# Mutating an antibody Fv against a PadR family regulator

The target was a PadR family transcriptional regulator from Cyanophyceae.

Target sequence: MALSHAILAAINDCPCSGYDLAKRFDGSVGFFWNATHQQIYRELTKLEEQSQLDARLVQQEHRPDKKIYTLTSKGEETLRSWIE

Starting Fv, numbered sequentially along each chain: VH: QVQLLESGGKLVKPGGSLRLSCAASGFTDNEAPMIWIRQAPGKGLEWISYIGMLGGNKIYADSLMGRFTISRDNAKNSLYLQMNSLRTEDTAVYYCARSEPIYLPGGGIYDAYAHWGQGTLVTVSS VL: DIVMTQSPLSLPVTPGEPASISCRSSQSLVDSAGYNELEWYLQKPGQSPQLLIYLASRRFSGVPDRFSGSGSGTDFTLKISRVEAEDAGVYYCMQNYDSHYTFGGGTKVEIK

Predicted complex (target, then binder):
Amino acid sequence: MALSHAILAAINDCPCSGYDLAKRFDGSVGFFWNATHQQIYRELTKLEEQSQLDARLVQQEHRPDKKIYTLTSKGEETLRSWIE
Amino acid sequence: QVQLLESGGKLVKPGGSLRLSCAASGFTDNEAPMIWIRQAPGKGLEWISYIGMLGGNKIYADSLMGRFTISRDNAKNSLYLQMNSLRTEDTAVYYCARSEPIYLPGGGIYDAYAHWGQGTLVTVSS
Amino acid sequence: DIVMTQSPLSLPVTPGEPASISCRSSQSLVDSAGYNELEWYLQKPGQSPQLLIYLASRRFSGVPDRFSGSGSGTDFTLKISRVEAEDAGVYYCMQNYDSHYTFGGGTKVEIK
């Protein structure tokens, strides 16, 4: 299973920020992805450019704005076709 | 006033084991990626291990051949390196380093390794 | 692993003169967002490394503006416009693209 598919599956389960996603991947017992925090952000950017994810900027008080990722219909189709 | 402080380096015989510690203080968060780097006497820098924010994701240089284990305890703001089956070529100063997150346009983050400890010397000799 | 090659190995410099250090990677360091994921460090005698430049060209906080980084893809340069005595030490480039981080072999800058 590629990192891209793991990201799509995780966001399909729960839309979240890149920080929250990296934290979820790092917190999972027995998780086997040898991906740095930075590599996860890089893949999110790639998936957004491919229109498989949408991102919405959310303003925060006294903190940098964060992106919240959700699947597009294209991203849902990619995930579905992988499962088949 | 952020600080990283390595400890535990000493003289050990080949085949021995040693545990290094890195204490972090002054950081406003406890959840940044950290790495170990070593420098043999008169040589350059060599990355040896990475650990993610919560300690689940661990990556090692192939040259270690599974002999070292990285871990962290965020409640104690501490990073560890367990070194087993030590060899003379493991003789080096061992540094810990911590990411400084750089926030990019569009919400991206780049991890710059801006924070380093002073290093602790491990000598492996018979 | 990505091989990082630095030149020169040793660079004697007269104070006040410019210095230029080259770093070459065995593959492109450009990420999907277009950033060159390369860092420059200075290790002064008896000290731990300190970050000078990240993303190939951006100075880290507190780094004097006489230090500048440039380059893209596989070829990168660190320049010091007017070398000062405190700039002596070994300079390293590091790729921050692959999970197996690698450093260049170092360039020793000596003040004549």

All structures and binding outcomes here were computed rather than measured.

## Heavy Ile109Leu

Heavy Ile109Leu was flagged as raising predicted affinity and became the current lead. In CDR-H3, isoleucine had rested against target Tyr41, whereas leucine reached target Tyr19 as well. Moving the side-chain branch outward probably suited these two aromatic rings, although light Ser32 and Asn96 lost hydrogen bonds.

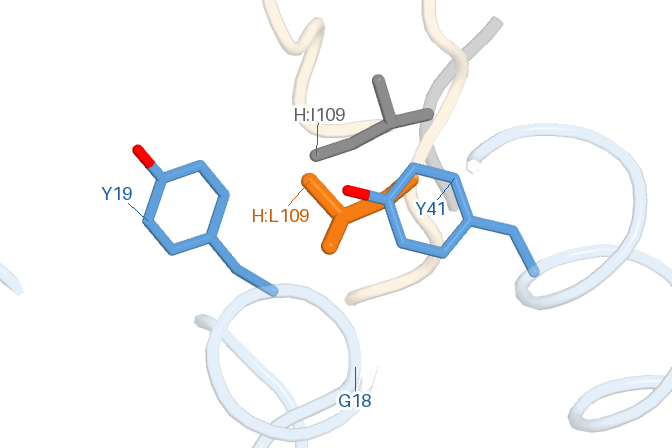
Heavy Ile109Leu near target Tyr19 and Tyr41, with the old side chain gray, the new one orange and target residues blue. Throughout, dashed lines are the polar contacts of just the one model drawn; the text goes by what most predictions agree on, which may be fewer bonds.

## Light Ser99His

Per the model, light Ser99His probably lowered affinity sharply, and it was dropped. The CDR-L3 serine had only grazed target Asn34, Thr36 and Gln39. The candidate gave no reliable bound structure, leaving the cause unclear.

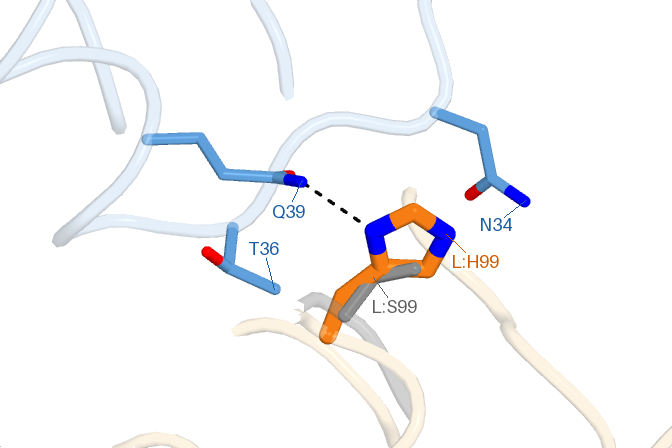
Light Ser99His near target Asn34, Thr36 and Gln39.

## Heavy Leu109Tyr and light Ser99Arg

Adding heavy Leu109Tyr and light Ser99Arg was expected to make binding far weaker, so neither stayed. The complex could not be modelled with confidence. Tyrosine might have crowded leucine's spot against target Tyr19 and Tyr41, or arginine might have fitted poorly at the interface edge.

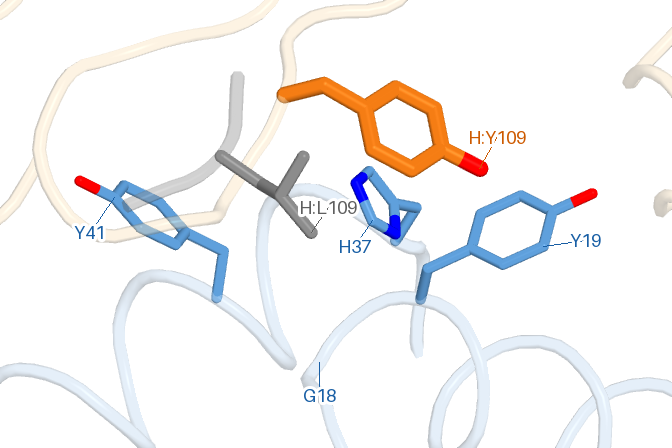
Heavy Leu109Tyr near target Tyr19, His37 and Tyr41.

## Heavy Gly56Arg and Asp111Asn

In the prediction, the heavy Gly56Arg and Asp111Asn candidate seemed to bind less strongly than the current lead and was discarded. The CDR-H2 arginine kept a backbone hydrogen bond to target Asp26 and added packing on target Asp26, Gly27 and Ser28. The CDR-H3 asparagine kept its backbone bond to target Gln38 but lost aspartate's packing on target His37 and Tyr41. Either mutation could have been responsible.

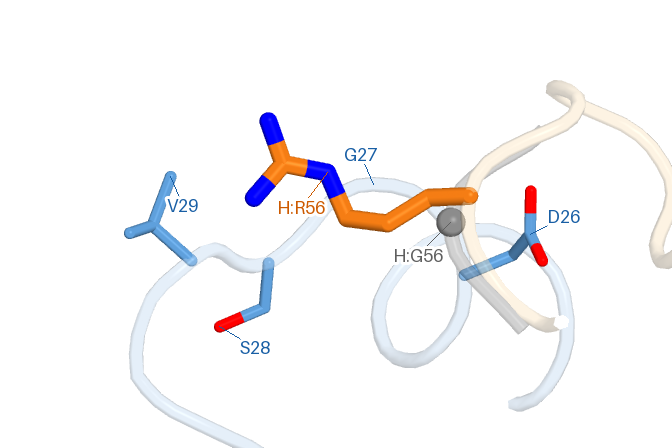
Heavy Gly56Arg near target Asp26, Gly27 and Ser28.

## Heavy Ile59Asn and Gly107Lys

Heavy Ile59Asn and Gly107Lys came next, and a large predicted impairment followed, ruling the pair out. No dependable structure emerged. Asparagine may have sacrificed CDR-H2 packing on target Asn34, while the CDR-H3 lysine may have been repelled by target Lys66 and Lys67.

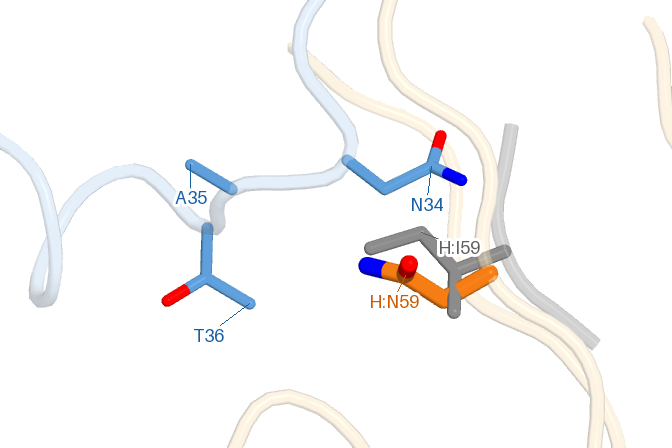
Heavy Ile59Asn near target Asn34, Ala35 and Thr36.

## Heavy Gly55Gln

With heavy Gly55Gln, computed affinity was similar to the current lead's, so glycine stayed. Its backbone hydrogen bond to target Asp26 disappeared in the candidate, but neighbouring CDR-H2 residues rearranged their contacts with that aspartate, perhaps compensating.

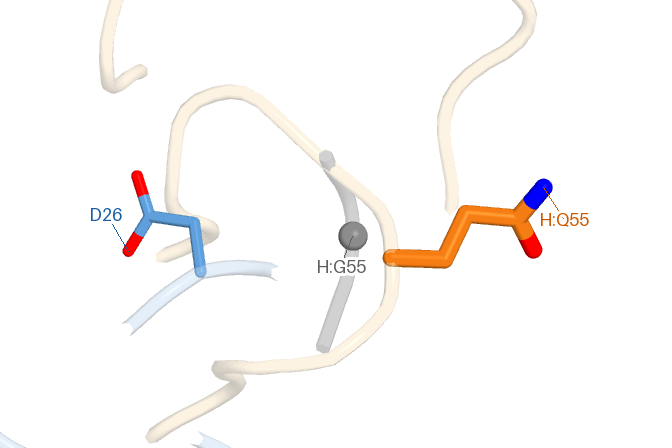
Heavy Gly55Gln beside target Asp26.

## Heavy Leu109Pro

Heavy Leu109Pro was flagged for lower predicted affinity and rejected. Proline still packed against target Tyr19 and Tyr41, but among several shifts elsewhere, light Asp31 lost its packing and light Glu37 its salt bridge with target Arg42. Proline's constrained backbone may have changed how the Fv sat.

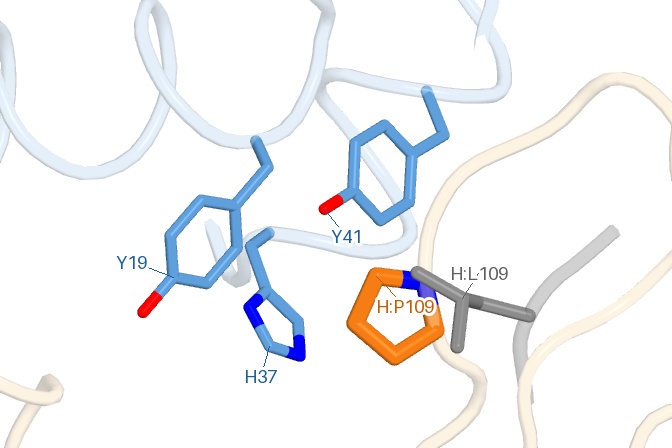
Heavy Leu109Pro near target Tyr19, His37 and Tyr41, with the old binder overlaid on the new pose.

## Light Ser32Pro

According to the model, light Ser32Pro probably left affinity about unchanged, and it was not kept. The CDR-L1 serine had skimmed target Lys46 and Glu49, while proline sat against target Arg42, Thr45 and Lys46. Light Asn96 lost packing on target Gln38, possibly offsetting that.

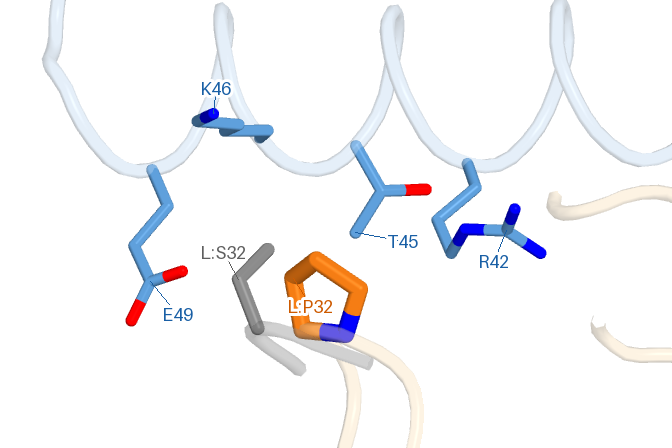
Light Ser32Pro near target Arg42, Thr45, Lys46 and Glu49.

## Heavy Gly108Asp

Adding heavy Gly108Asp was expected to tighten binding, making this the current lead. The CDR-H3 glycine had hardly reached target Lys67, but aspartate formed a salt bridge with it. That attraction apparently outweighed the like charge of nearby target Glu48.

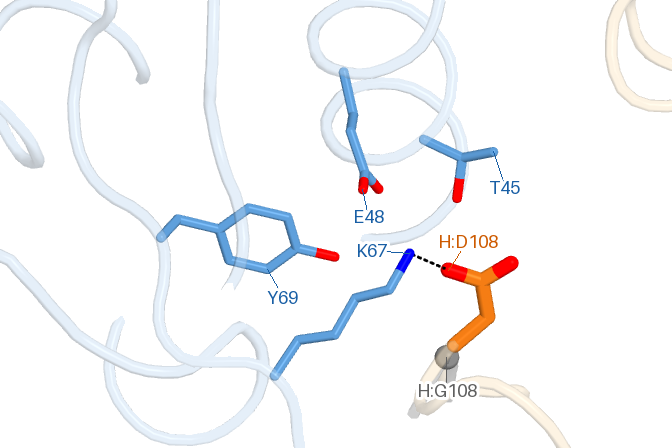
Heavy Gly108Asp near target Thr45, Glu48 and Lys67.

## Heavy Gly106Glu and light Glu37Gly

As modelled, the heavy Gly106Glu and light Glu37Gly candidate seemed to bind more strongly than the current lead and replaced it. Heavy position 106 remained in marginal contact with target Leu57 and Lys67. Removing light Glu37 cost a hydrogen bond to target Gln38 and a salt bridge to target Arg42. However, that arginine gained a salt bridge with light Asp31 and a backbone hydrogen bond from light Asn96. The exchange may have helped, but neither mutation was tested alone.

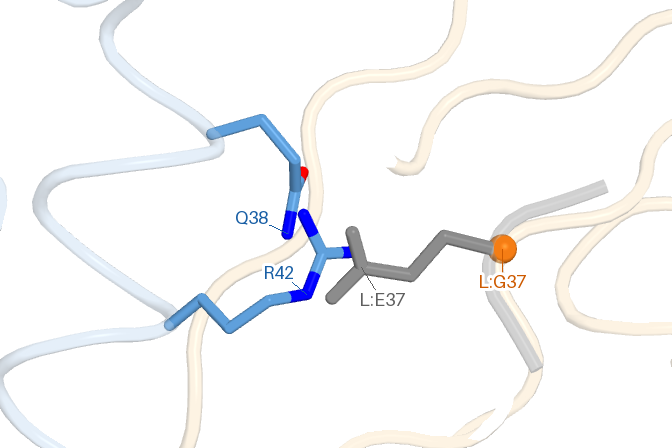
Light Glu37Gly near target Gln38 and Arg42.

## Light Ser99His on the updated lead

The current lead then received light Ser99His, with no net effect on predicted binding, so serine stayed. Both side chains only brushed target Thr36 and Gln39, histidine also skimming target Asn34. These contacts did not explain why the earlier penalty vanished.

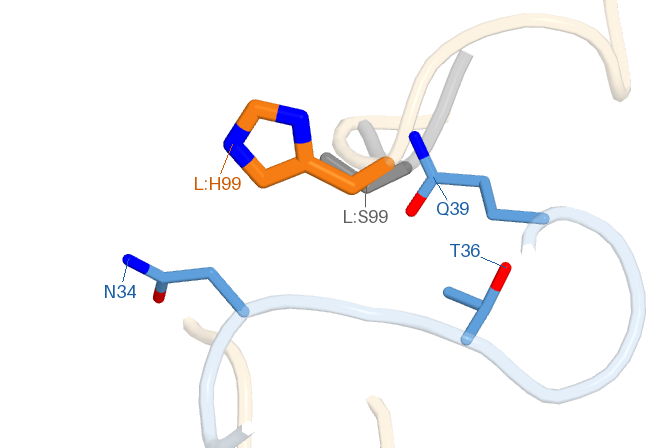
Light Ser99His beside target Asn34, Thr36 and Gln39.

## Heavy Tyr110Arg and light Asp31Asn

For heavy Tyr110Arg with light Asp31Asn, computed affinity was far lower than the current lead's, and both were dropped. Arginine preserved tyrosine's packing on target Gln38. Neutral asparagine still touched target Arg42 but lost the salt bridge, and heavy Tyr103 lost packing on target Gln60, Arg63 and Lys66. These losses plausibly outweighed new contacts elsewhere.

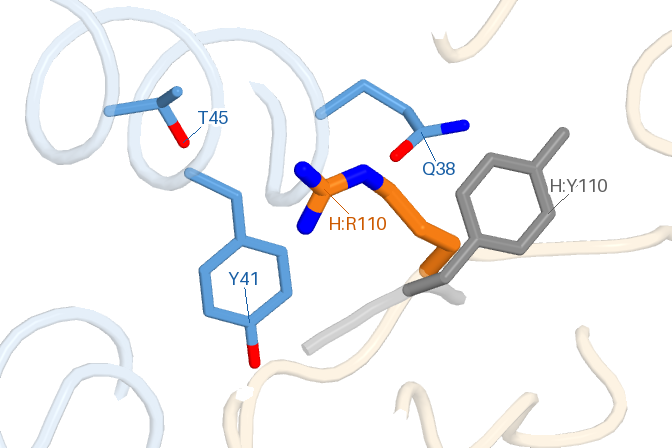
Heavy Tyr110Arg near target Gln38, Tyr41 and Thr45.

## Heavy Leu54Gly and Asp111Ser

Heavy Leu54Gly with Asp111Ser came back flat on predicted affinity and was not adopted. Glycine gave up leucine's packing on target Lys23, Asp26 and Gly27, plus a backbone hydrogen bond. Serine kept the backbone bond to target Gln38 and added packing there and on target Tyr41, so the effects may have cancelled.

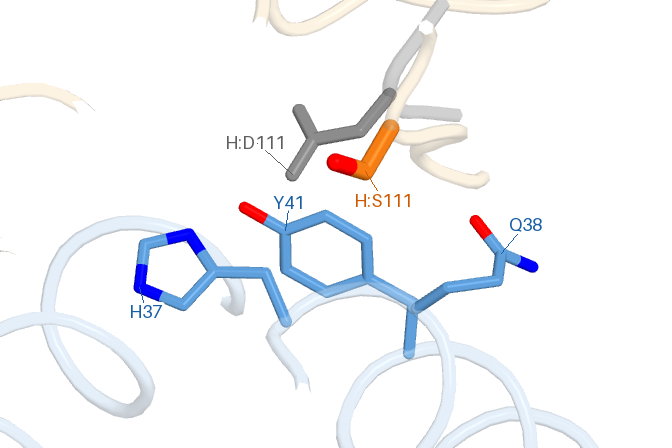
Heavy Asp111Ser near target His37, Gln38 and Tyr41.

## Heavy Pro101Ile and light Val30Leu

Per the model, heavy Pro101Ile with light Val30Leu probably boosted affinity, and both entered the current lead. The CDR-H3 proline had made no lasting contact, whereas isoleucine lay against target Tyr19. Neither residue at light position 30 engaged the target consistently. The new hydrophobic packing was a plausible explanation, though no candidate isolated it.

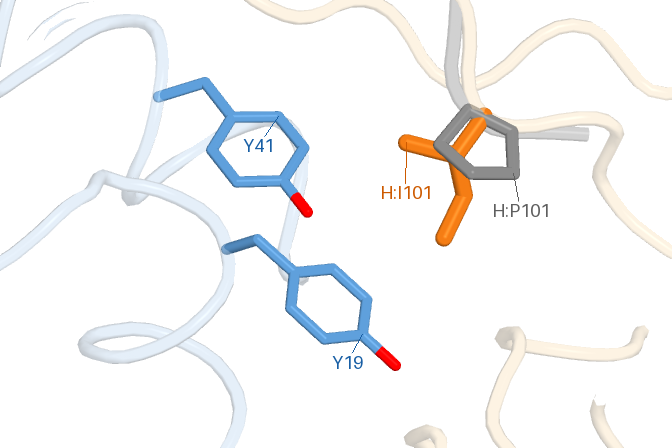
Heavy Pro101Ile near target Tyr19 and Tyr41.

## Light Ser99His revisited

Adding light Ser99His to this lead was expected to make little difference to binding, and it was left out. Histidine packed against target Gln39, which serine had only grazed, but that contact apparently added little.

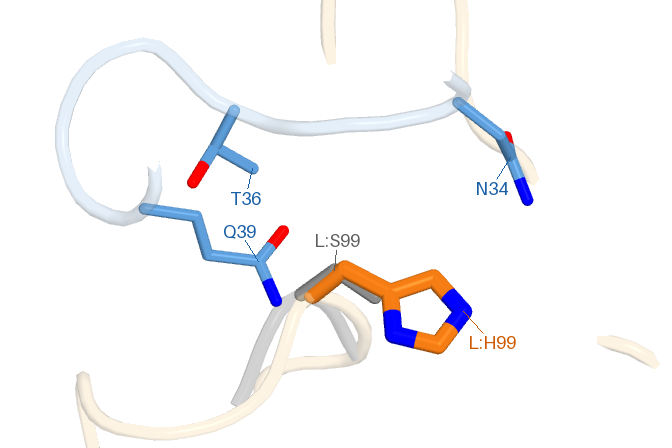
Light Ser99His with target Asn34, Thr36 and Gln39.

## Heavy Pro33Tyr and Tyr103Phe

The heavy Pro33Tyr and Tyr103Phe candidate seemed, in the model, to bind far less strongly than the current lead and was rejected. The CDR-H1 tyrosine still met target His37, but heavy Met53 lost its packing there as other residues moved in. Phenylalanine, lacking the hydroxyl, retained target Gln60, Arg63 and Pro64 but lost target Lys66. Added bulk at heavy position 33, the missing hydroxyl or both could have contributed.

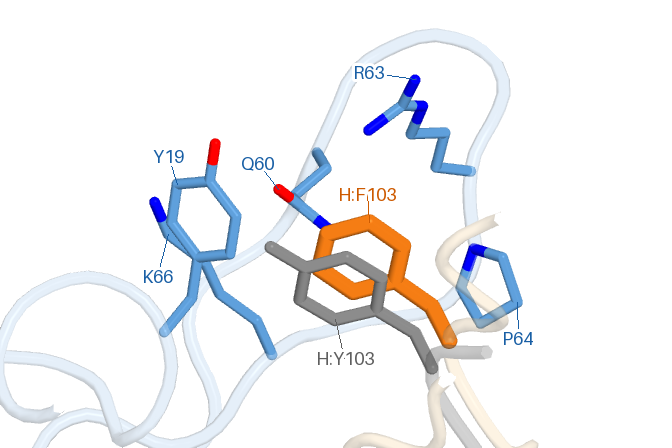
Heavy Tyr103Phe near target Gln60, Arg63, Pro64 and Lys66.

## The final design

The best candidate carried heavy Pro101Ile, Gly106Glu, Gly108Asp and Ile109Leu with light Val30Leu and Glu37Gly. Its interface was confidently modelled, and its predicted binding was far better than the starting Fv's.

Final sequence: VH: QVQLLESGGKLVKPGGSLRLSCAASGFTDNEAPMIWIRQAPGKGLEWISYIGMLGGNKIYADSLMGRFTISRDNAKNSLYLQMNSLRTEDTAVYYCARSEIIYLPEGDLYDAYAHWGQGTLVTVSS VL: DIVMTQSPLSLPVTPGEPASISCRSSQSLLDSAGYNGLEWYLQKPGQSPQLLIYLASRRFSGVPDRFSGSGSGTDFTLKISRVEAEDAGVYYCMQNYDSHYTFGGGTKVEIK

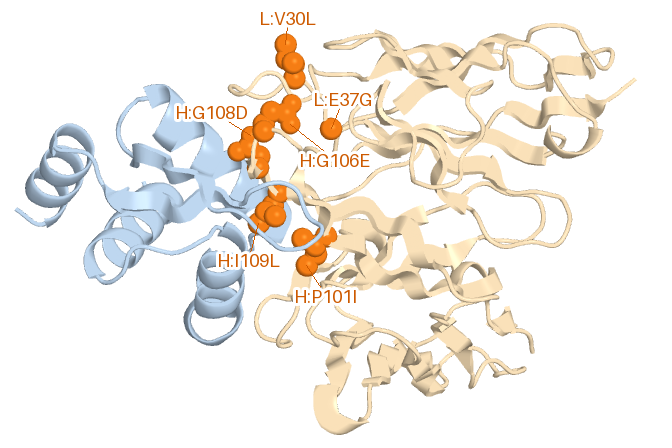
The final complex, with the target pale blue, the binder pale orange and mutated side chains as orange spheres.

## What this target wants

The predictions favored aliphatic CDR-H3 side chains against the target's tyrosines: heavy Leu109 on target Tyr19 and Tyr41, and probably heavy Ile101 on target Tyr19. They also favored acids facing the target's basic residues, namely heavy Asp108 at target Lys67 and, less certainly, light Asp31 at target Arg42. Around these, the best design kept CDR-H2 backbone bonds to target Asp26, compact heavy Pro33 on target His37, hydrophobic heavy Ile59 on target Asn34, aromatic heavy Tyr110 on target Gln38, and heavy Tyr103 around target Pro64.

The predictions disfavored proline at heavy position 109 and never rewarded histidine at light position 99. Every candidate introducing arginine or lysine also fared worse, though each carried a second mutation, so avoiding added positive charge remained a tentative lesson.